The target is an aldehyde ferredoxin oxidoreductase C-terminal domain-containing protein from bacteria.

Target sequence: MQHVWNGYHFLGGPTIAWAMECWEEGKLTMEDTGGIELKYGNAEAMVKITEMIAKREGFGEILAEGSKKAAEIIGRGTEEYLIP

Starting minibinder sequence: SNPREAFLIVMNSPEKRELREEAMRRVDEAVARGEDSDRAKLRAAKKLYRKLGDLIFKKIEEMAA

Predicted complex (target, then binder):
Amino acid sequence: MQHVWNGYHFLGGPTIAWAMECWEEGKLTMEDTGGIELKYGNAEAMVKITEMIAKREGFGEILAEGSKKAAEIIGRGTEEYLIP
Amino acid sequence: SNPREAFLIVMNSPEKRELREEAMRRVDEAVARGEDSDRAKLRAAKKLYRKLGDLIFKKIEEMAA
């Protein structure tokens, strides 16, 4: 298994929080996420996304380098939810 | 909105900090026992986010009452 996590990123909170806000604001679709509803309070979605990030699968591959890189890839105004 | 507020309350809470620290301790203990670091991190992260998601859901219900 390649470097699934660099140091601190296994706790991926800021990236997952960014993705959830993008979802709640209507900036992500089921096609983007591969069928995952990233609603606040959806524990199964949080667990699944964490696994996908670690394995660099589907949407997780886009998220794996952090929210700034993901927003650059996705566009569509998702950059507006990045924390400086 | 109540769901976003609930999320932010939980993610800035002492409970979240305690769960994050527990996740880090679980990784350290597993690695000390010989487990691969990446496997330990993934397992700990899944447990952390399952617990956090449940706390957020409960907070949403509390605020909606």

All the structures and binding outcomes here are computed predictions, not measurements.

Would you expect Ile56→Leu, in the binder's third helix, to weaken binding relative to the starting design?

Result: Yes, much weaker binding is predicted. Ile56 rests against the target's Gly41, and with leucine the binder has no reliable pose. The two side chains are the same size, so the position of the branch probably matters. The starting design remains the current lead.

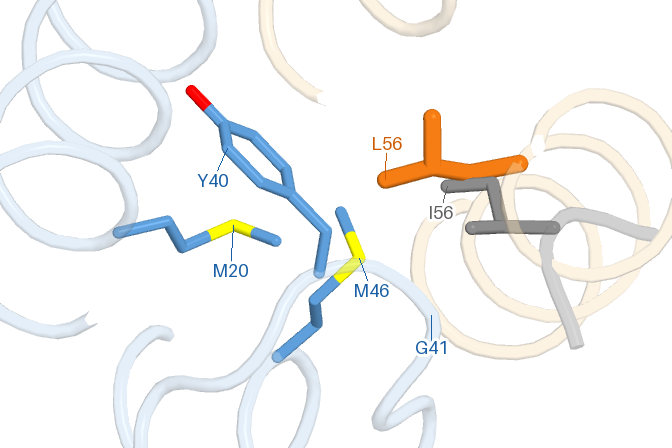
Ile56→Leu near the target's Tyr40, Gly41 and Met46, with the old side chain in gray, the new one in orange and target residues in blue. Only one of the repeated predictions is pictured each time, with dashes for its possible hydrogen bonds; only those that persist from model to model count as bonds in the text.

What happens to predicted affinity when Val27→Ala is introduced into the second helix?

Result: It rises. Val27 only grazes the target's Phe10, and alanine makes no lasting contact with the target. The contacts don't explain the gain, though a smaller side chain may let the helix settle more comfortably. This candidate becomes the current lead, and Ala27 is carried forward.

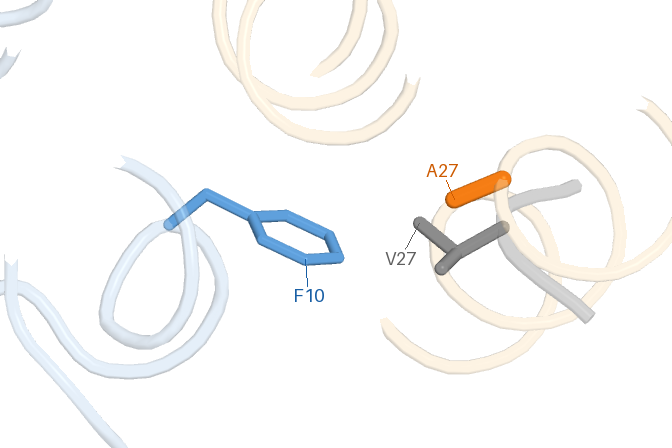
Val27→Ala beside the target's Phe10.

True or false: Arg20→Ala, also in the second helix, weakens predicted binding.

Result: True, and by a wide margin. Arg20 touches the target's Leu11 in the starting design, but it has no stable target contact in the current lead, and neither does its replacement. The contacts leave this loss unexplained.

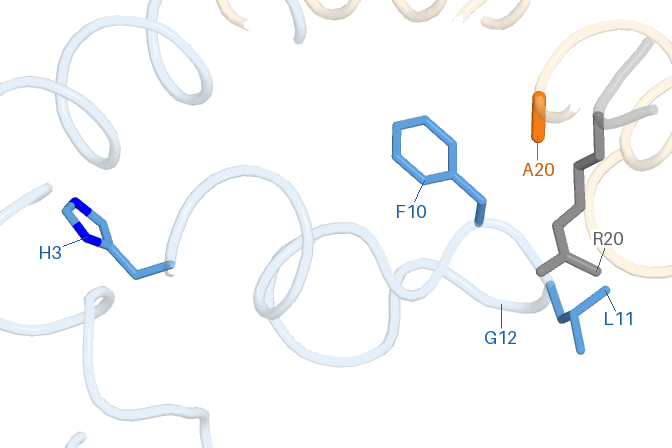
Arg20→Ala near the target's His3, Phe10, Leu11 and Gly12.

Should we expect the Ala23→Val candidate to bind less well than the current lead?

Result: Yes, far weaker binding is expected. Ala23, in the second helix, has no persistent contact with the target, yet valine leaves the binder's placement uncertain. There may be no room for the extra bulk, and valine's branch next to the backbone suits a helix less well than alanine.

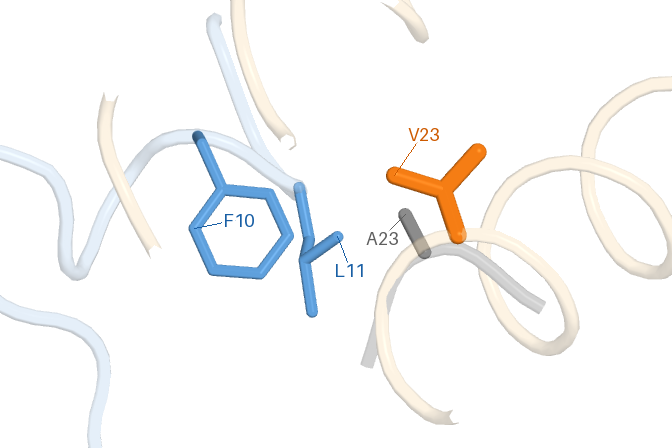
Ala23→Val, laid onto the earlier design's pose, near the target's Phe10 and Leu11.

How does modelled affinity respond to Lys46→Leu in the third helix?

Result: It falls sharply. Lys46 does two jobs, lying against the target's Val47 and forming a salt bridge with its Glu51. Leucine offers a greasy surface but no charge, which may be why no convincing pose emerges.

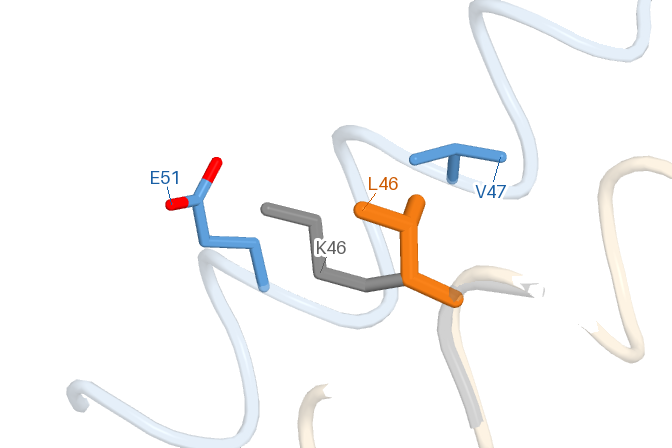
Lys46→Leu, laid onto the earlier design's pose, with the target's Val47 and Glu51.

True or false: Phe7→Tyr, in the first helix, lowers predicted affinity.

Result: True, it drops a long way. Phe7 nestles against the target's Ala17, Met20 and Tyr40, and the tyrosine version cannot be placed with confidence. This largely nonpolar patch seems to lack room, or a hydrogen-bonding partner, for the added hydroxyl.

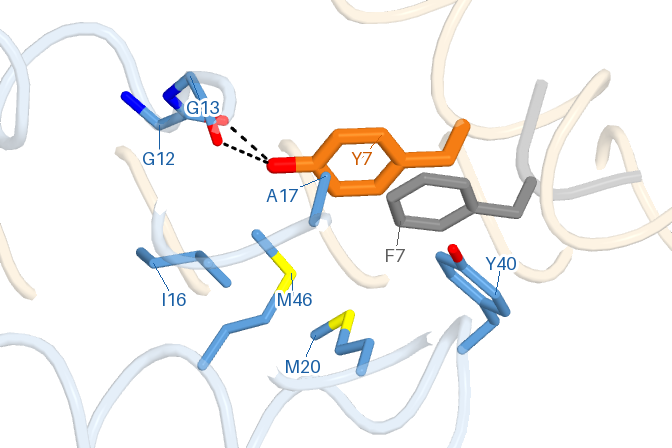
Phe7→Tyr among target residues including Ala17, Met20 and Tyr40.

Would you anticipate weaker binding from Phe7→Leu?

Result: Yes, the prediction is much weaker. Leucine keeps contact with the target's Met20 and Tyr40 but no longer reaches Ala17. The binder's Arg4 gains some packing against the target's Glu21, without making up the difference. Being hydrophobic is apparently not enough here, and the ring's reach and flat shape seem to count.

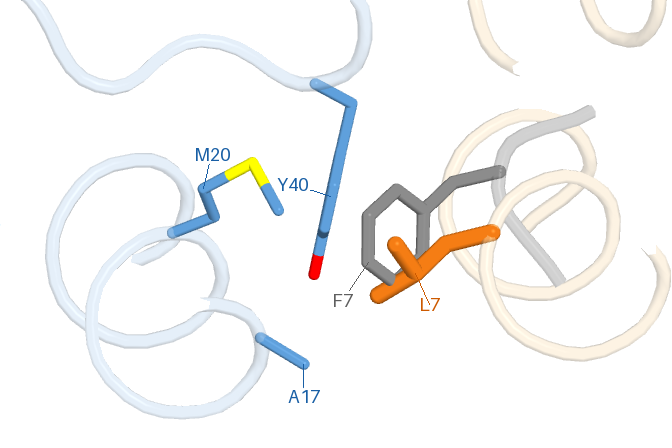
Phe7→Leu with the target's Ala17, Met20 and Tyr40.

What does Tyr49→Trp, in the third helix, do to computed affinity?

Result: It falls steeply. Tyr49 hydrogen-bonds to the backbone of the target's Gly13 and sits against Ile16, Met46 and Thr50. Tryptophan touches Gly13, Ile16 and Met46, but loses both the hydrogen bond and Thr50. A larger ring looks like a poor trade for a well-placed hydroxyl.

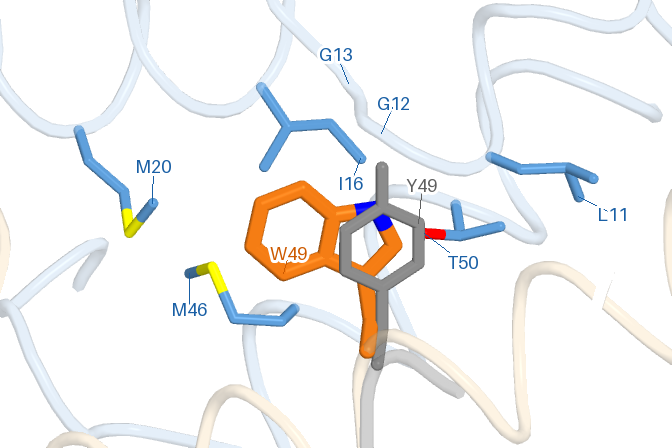
Tyr49→Trp among target residues including Gly13, Ile16, Met46 and Thr50.

True or false: Ala45→Gly, in the same helix, weakens modelled binding.

Result: True, it becomes far weaker. Ala45 just brushes the target's Thr50 in the current lead, and with glycine there is no dependable pose. So light a contact hardly accounts for that. Glycine's flexibility may loosen the helix that carries much of the interface.

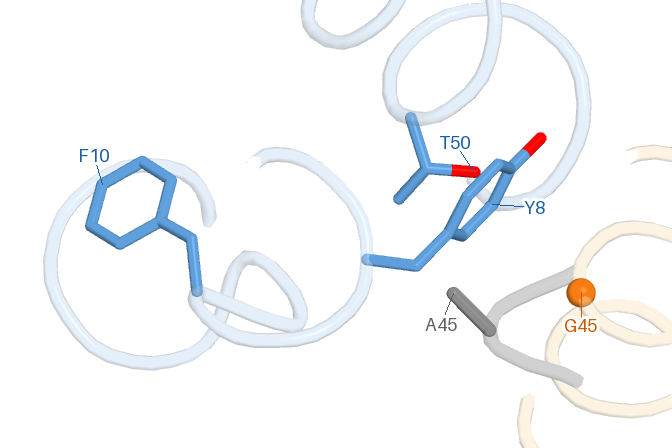
Ala45→Gly near the target's Tyr8, Phe10 and Thr50.

Is the Arg50→Trp candidate expected to bind less well than the current lead?

Result: Yes, much less well. Arg50, in the third helix, lies along the target's Glu44 and Val47, and the tryptophan candidate finds no clear docking position. A flexible, positive side chain plausibly suits this partly acidic surface better than a rigid, neutral ring.

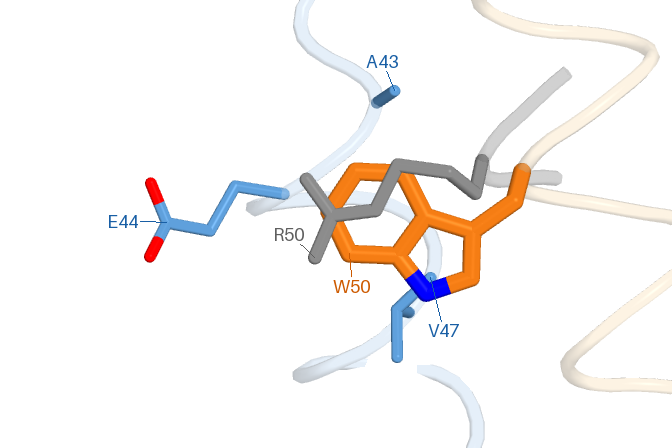
Arg50→Trp with the target's Ala43, Glu44 and Val47.

What happens to predicted affinity with Ile56→Thr?

Result: It drops heavily. In the current lead, Ile56 touches the target's Gly41 and Met46, whereas threonine keeps only Gly41. Elsewhere, the binder's Tyr49 shifts its hydrogen bond from the backbone of the target's Gly13 to that of Leu11. The binder's Arg4 and Ala45 also gain packing on the target's Glu21 and Tyr8, respectively.

Threonine branches like isoleucine but is shorter and polar. Taken with the leucine result, this suggests the site needs both isoleucine's shape and its hydrophobic bulk.

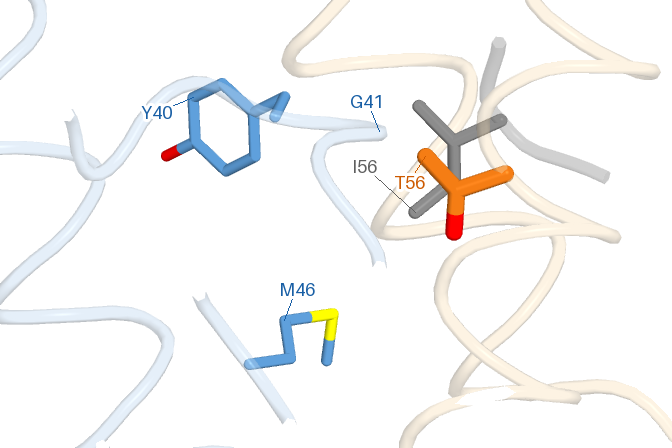
Ile56→Thr with the target's Tyr40, Gly41 and Met46.

True or false: Arg4→Ile, in the first helix, reduces predicted affinity.

Result: True, and the loss is large. Arg4 forms a salt bridge with the target's Glu21 while leaning on its Tyr40. With isoleucine the pose becomes uncertain, probably because a short, uncharged side chain cannot do both jobs.

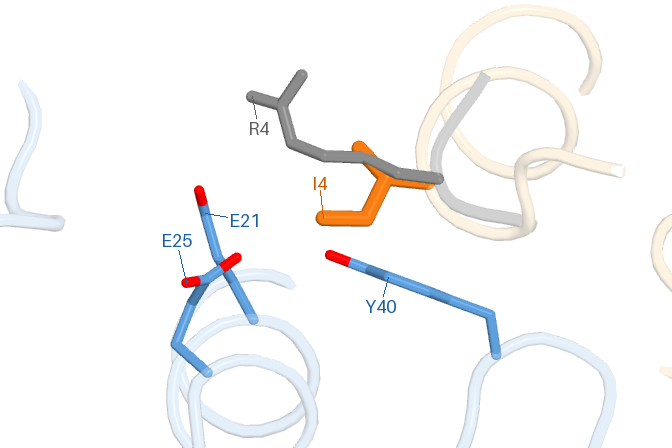
Arg4→Ile, laid onto the earlier design's pose, with the target's Glu21, Glu25 and Tyr40.

Would you expect Leu42→Pro, in the third helix, to weaken binding?

Result: Yes, a severe weakening is predicted. Leu42 sits against the target's Thr50 and Ala54, and the proline candidate has no trustworthy pose. Proline lacks both leucine's reach and the backbone NH that helices rely on, so it may disturb the contact and the helix together.

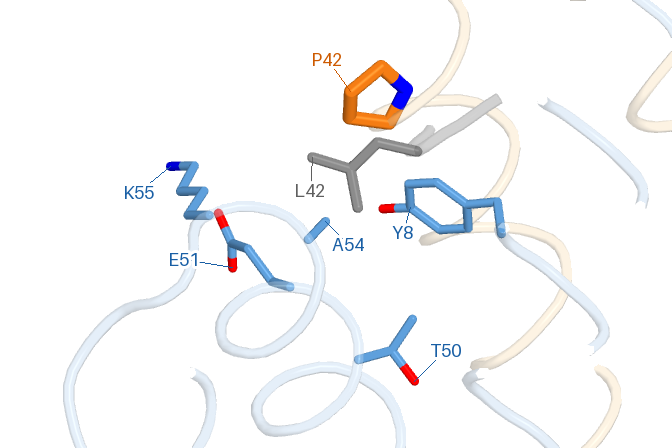
Leu42→Pro near target residues including Thr50, Glu51 and Ala54.

How does computed affinity change with Phe7→Trp?

Result: It falls a long way. Phenylalanine's fit against the target's Ala17, Met20 and Tyr40 gives way to an unresolved pose. Since tyrosine, leucine and tryptophan all fare badly, the patch appears closely matched to phenylalanine's size and shape.

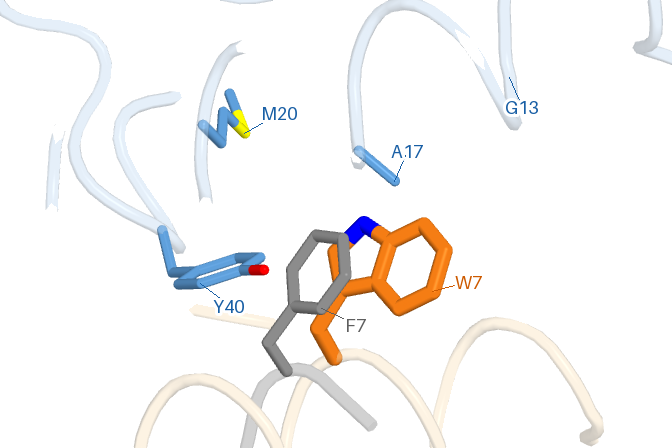
Phe7→Trp with the target's Gly13, Ala17, Met20 and Tyr40.

True or false: Lys41→Val, in the third helix, weakens predicted binding.

Result: False, it becomes stronger. Lys41 has no lasting target contact in the current lead, whereas valine tucks against the target's Val4, Trp5 and Tyr8. The second helix gains contacts too: Ala23 meets the target's Trp5, Met24 meets its His3, and Asp28 hydrogen-bonds to that same histidine.

Replacing a long, charged side chain with a compact, nonpolar one seems to let the target's N-terminal stretch nestle against both helices. This candidate becomes the current lead, carrying Ala27 and Val41 forward.

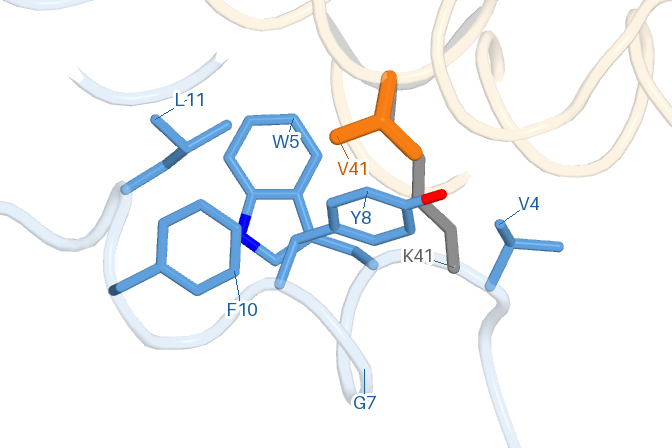
Lys41→Val among target residues including Val4, Trp5 and Tyr8.

Should we anticipate that Ala23→Ile binds less well than the current lead?

Result: Yes, far weaker binding is anticipated. Ala23 now touches the target's Trp5, and with isoleucine no reliable pose is found. Valine also fared badly here in the earlier lead, so the position probably dislikes added bulk, branching near the backbone, or both.

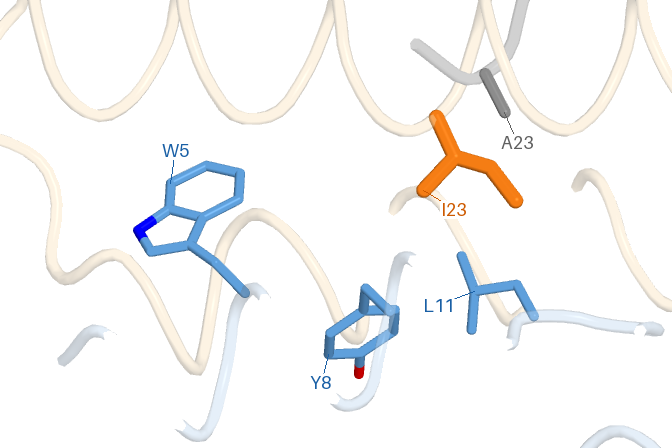
Ala23→Ile near the target's Trp5, Tyr8 and Leu11.

What happens to modelled affinity when Tyr49→Val is introduced?

Result: It drops sharply. Tyr49 now hydrogen-bonds to the backbone at the target's Leu11 and Gly13, and packs against Gly13, Ile16, Met46 and Thr50. Valine keeps Met46 and Thr50 and adds Val47, but loses the rest. The binder's Met24 and Asp28 also let go of the target's His3.

Both valine and tryptophan give up the backbone hydrogen bonding, which points to tyrosine's hydroxyl, held out on its ring, as an anchor.

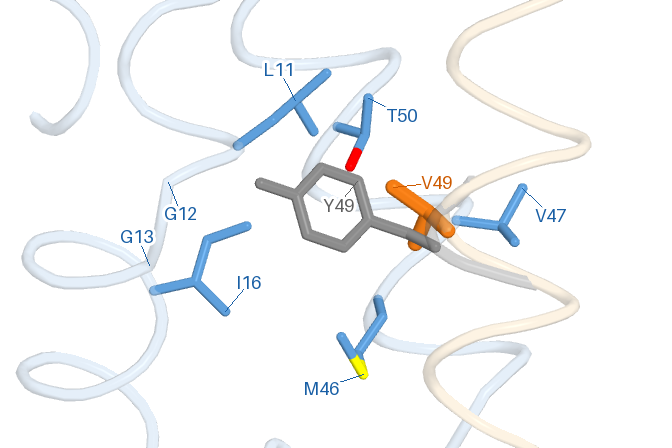
Tyr49→Val among target residues including Leu11, Gly13, Ile16, Met46, Val47 and Thr50.

True or false: Phe57→Leu, in the third helix, lowers computed affinity.

Result: True, by a large amount. Both side chains touch the target's Gly41, and the binder's Arg4 even gains packing on the target's Glu21, so the contacts alone don't explain it. Glycine leaves the backbone exposed, and a flat ring may cover it better than leucine can.

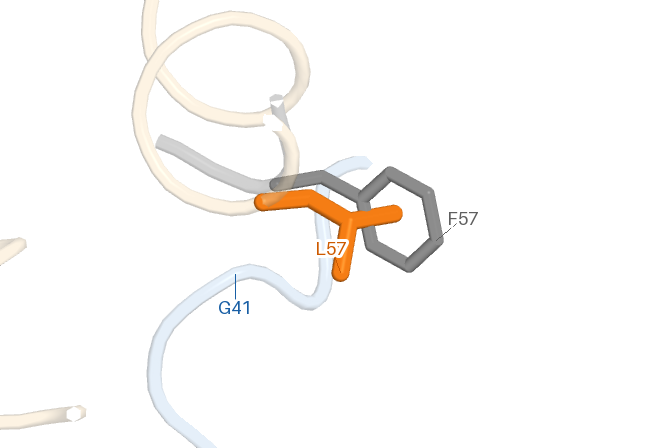
Phe57→Leu beside the target's Gly41.

Would you expect Arg4→Val to bind less well than the current lead?

Result: Yes, much weaker binding is expected. Arg4 still pairs with the target's Glu21 and rests on its Tyr40, while valine leaves the pose in doubt. As with isoleucine, the likely cause is the loss of both charge and reach.

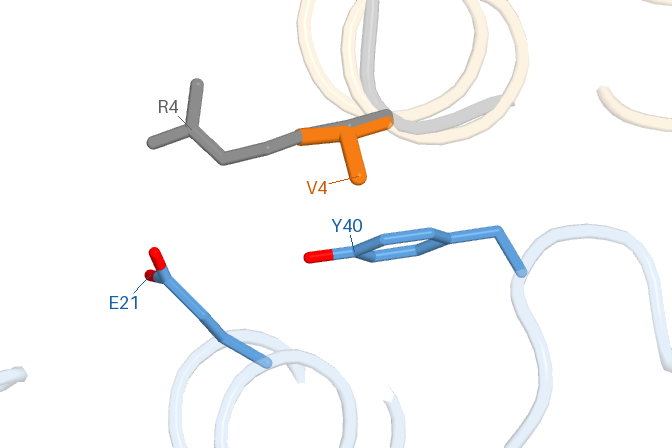
Arg4→Val, laid onto the earlier design's pose, with the target's Glu21 and Tyr40.

The best design overall combines Val27→Ala and Lys41→Val. It has a confidently modelled interface and is predicted to bind far better than the starting design.

Final sequence: SNPREAFLIVMNSPEKRELREEAMRRADEAVARGEDSDRAVLRAAKKLYRKLGDLIFKKIEEMAA

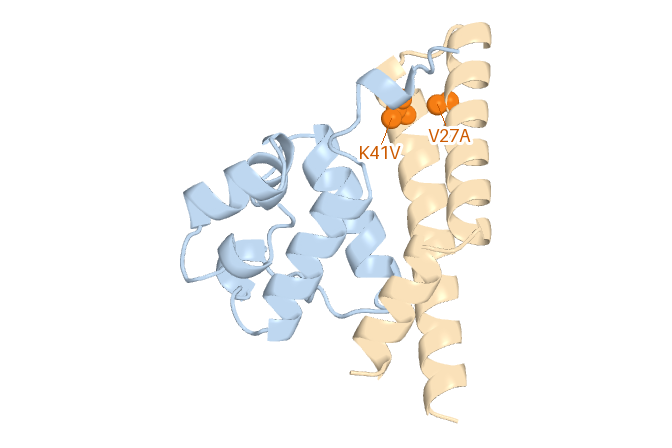
The whole final complex, with the target in pale blue, the binder in pale orange and the side chains that differ from the start as orange spheres.

So what does this target want from a binder? In the first helix, the predictions favor a long, positive Arg4 to pair with the target's Glu21, and Phe7 to fill the patch formed by its Ala17, Met20 and Tyr40.

In the third helix, they favor Tyr49, which combines hydrophobic packing with hydrogen bonds to the target's backbone at Leu11 and Gly13. Lys46 supplies a positive charge for the target's Glu51 and joins Arg50 against its Val47, while Leu42 covers its Ala54. Over the target's Gly41, they prefer the branched, nonpolar Ile56 and the aromatic Phe57.

Around the target's Val4, Trp5 and Tyr8, the predictions favor compact, nonpolar side chains: Val41, together with Ala23 against Trp5. Nearby, the binder's Asp28 offers a hydrogen bond to the target's His3. Ala27 and Arg20 are also preferred, though direct contacts don't show why.

The predictions argue against swapping the charged contacts for hydrophobic ones, putting larger, branched residues at binder position 23, or placing glycine or proline in the third helix's binding face. Even conservative-looking edits at binder positions 7, 49, 56 and 57 are predicted to be costly. Both predicted gains come from shrinking a side chain that was making little or no contact with the target, although Arg20→Ala shows that this is no general rule.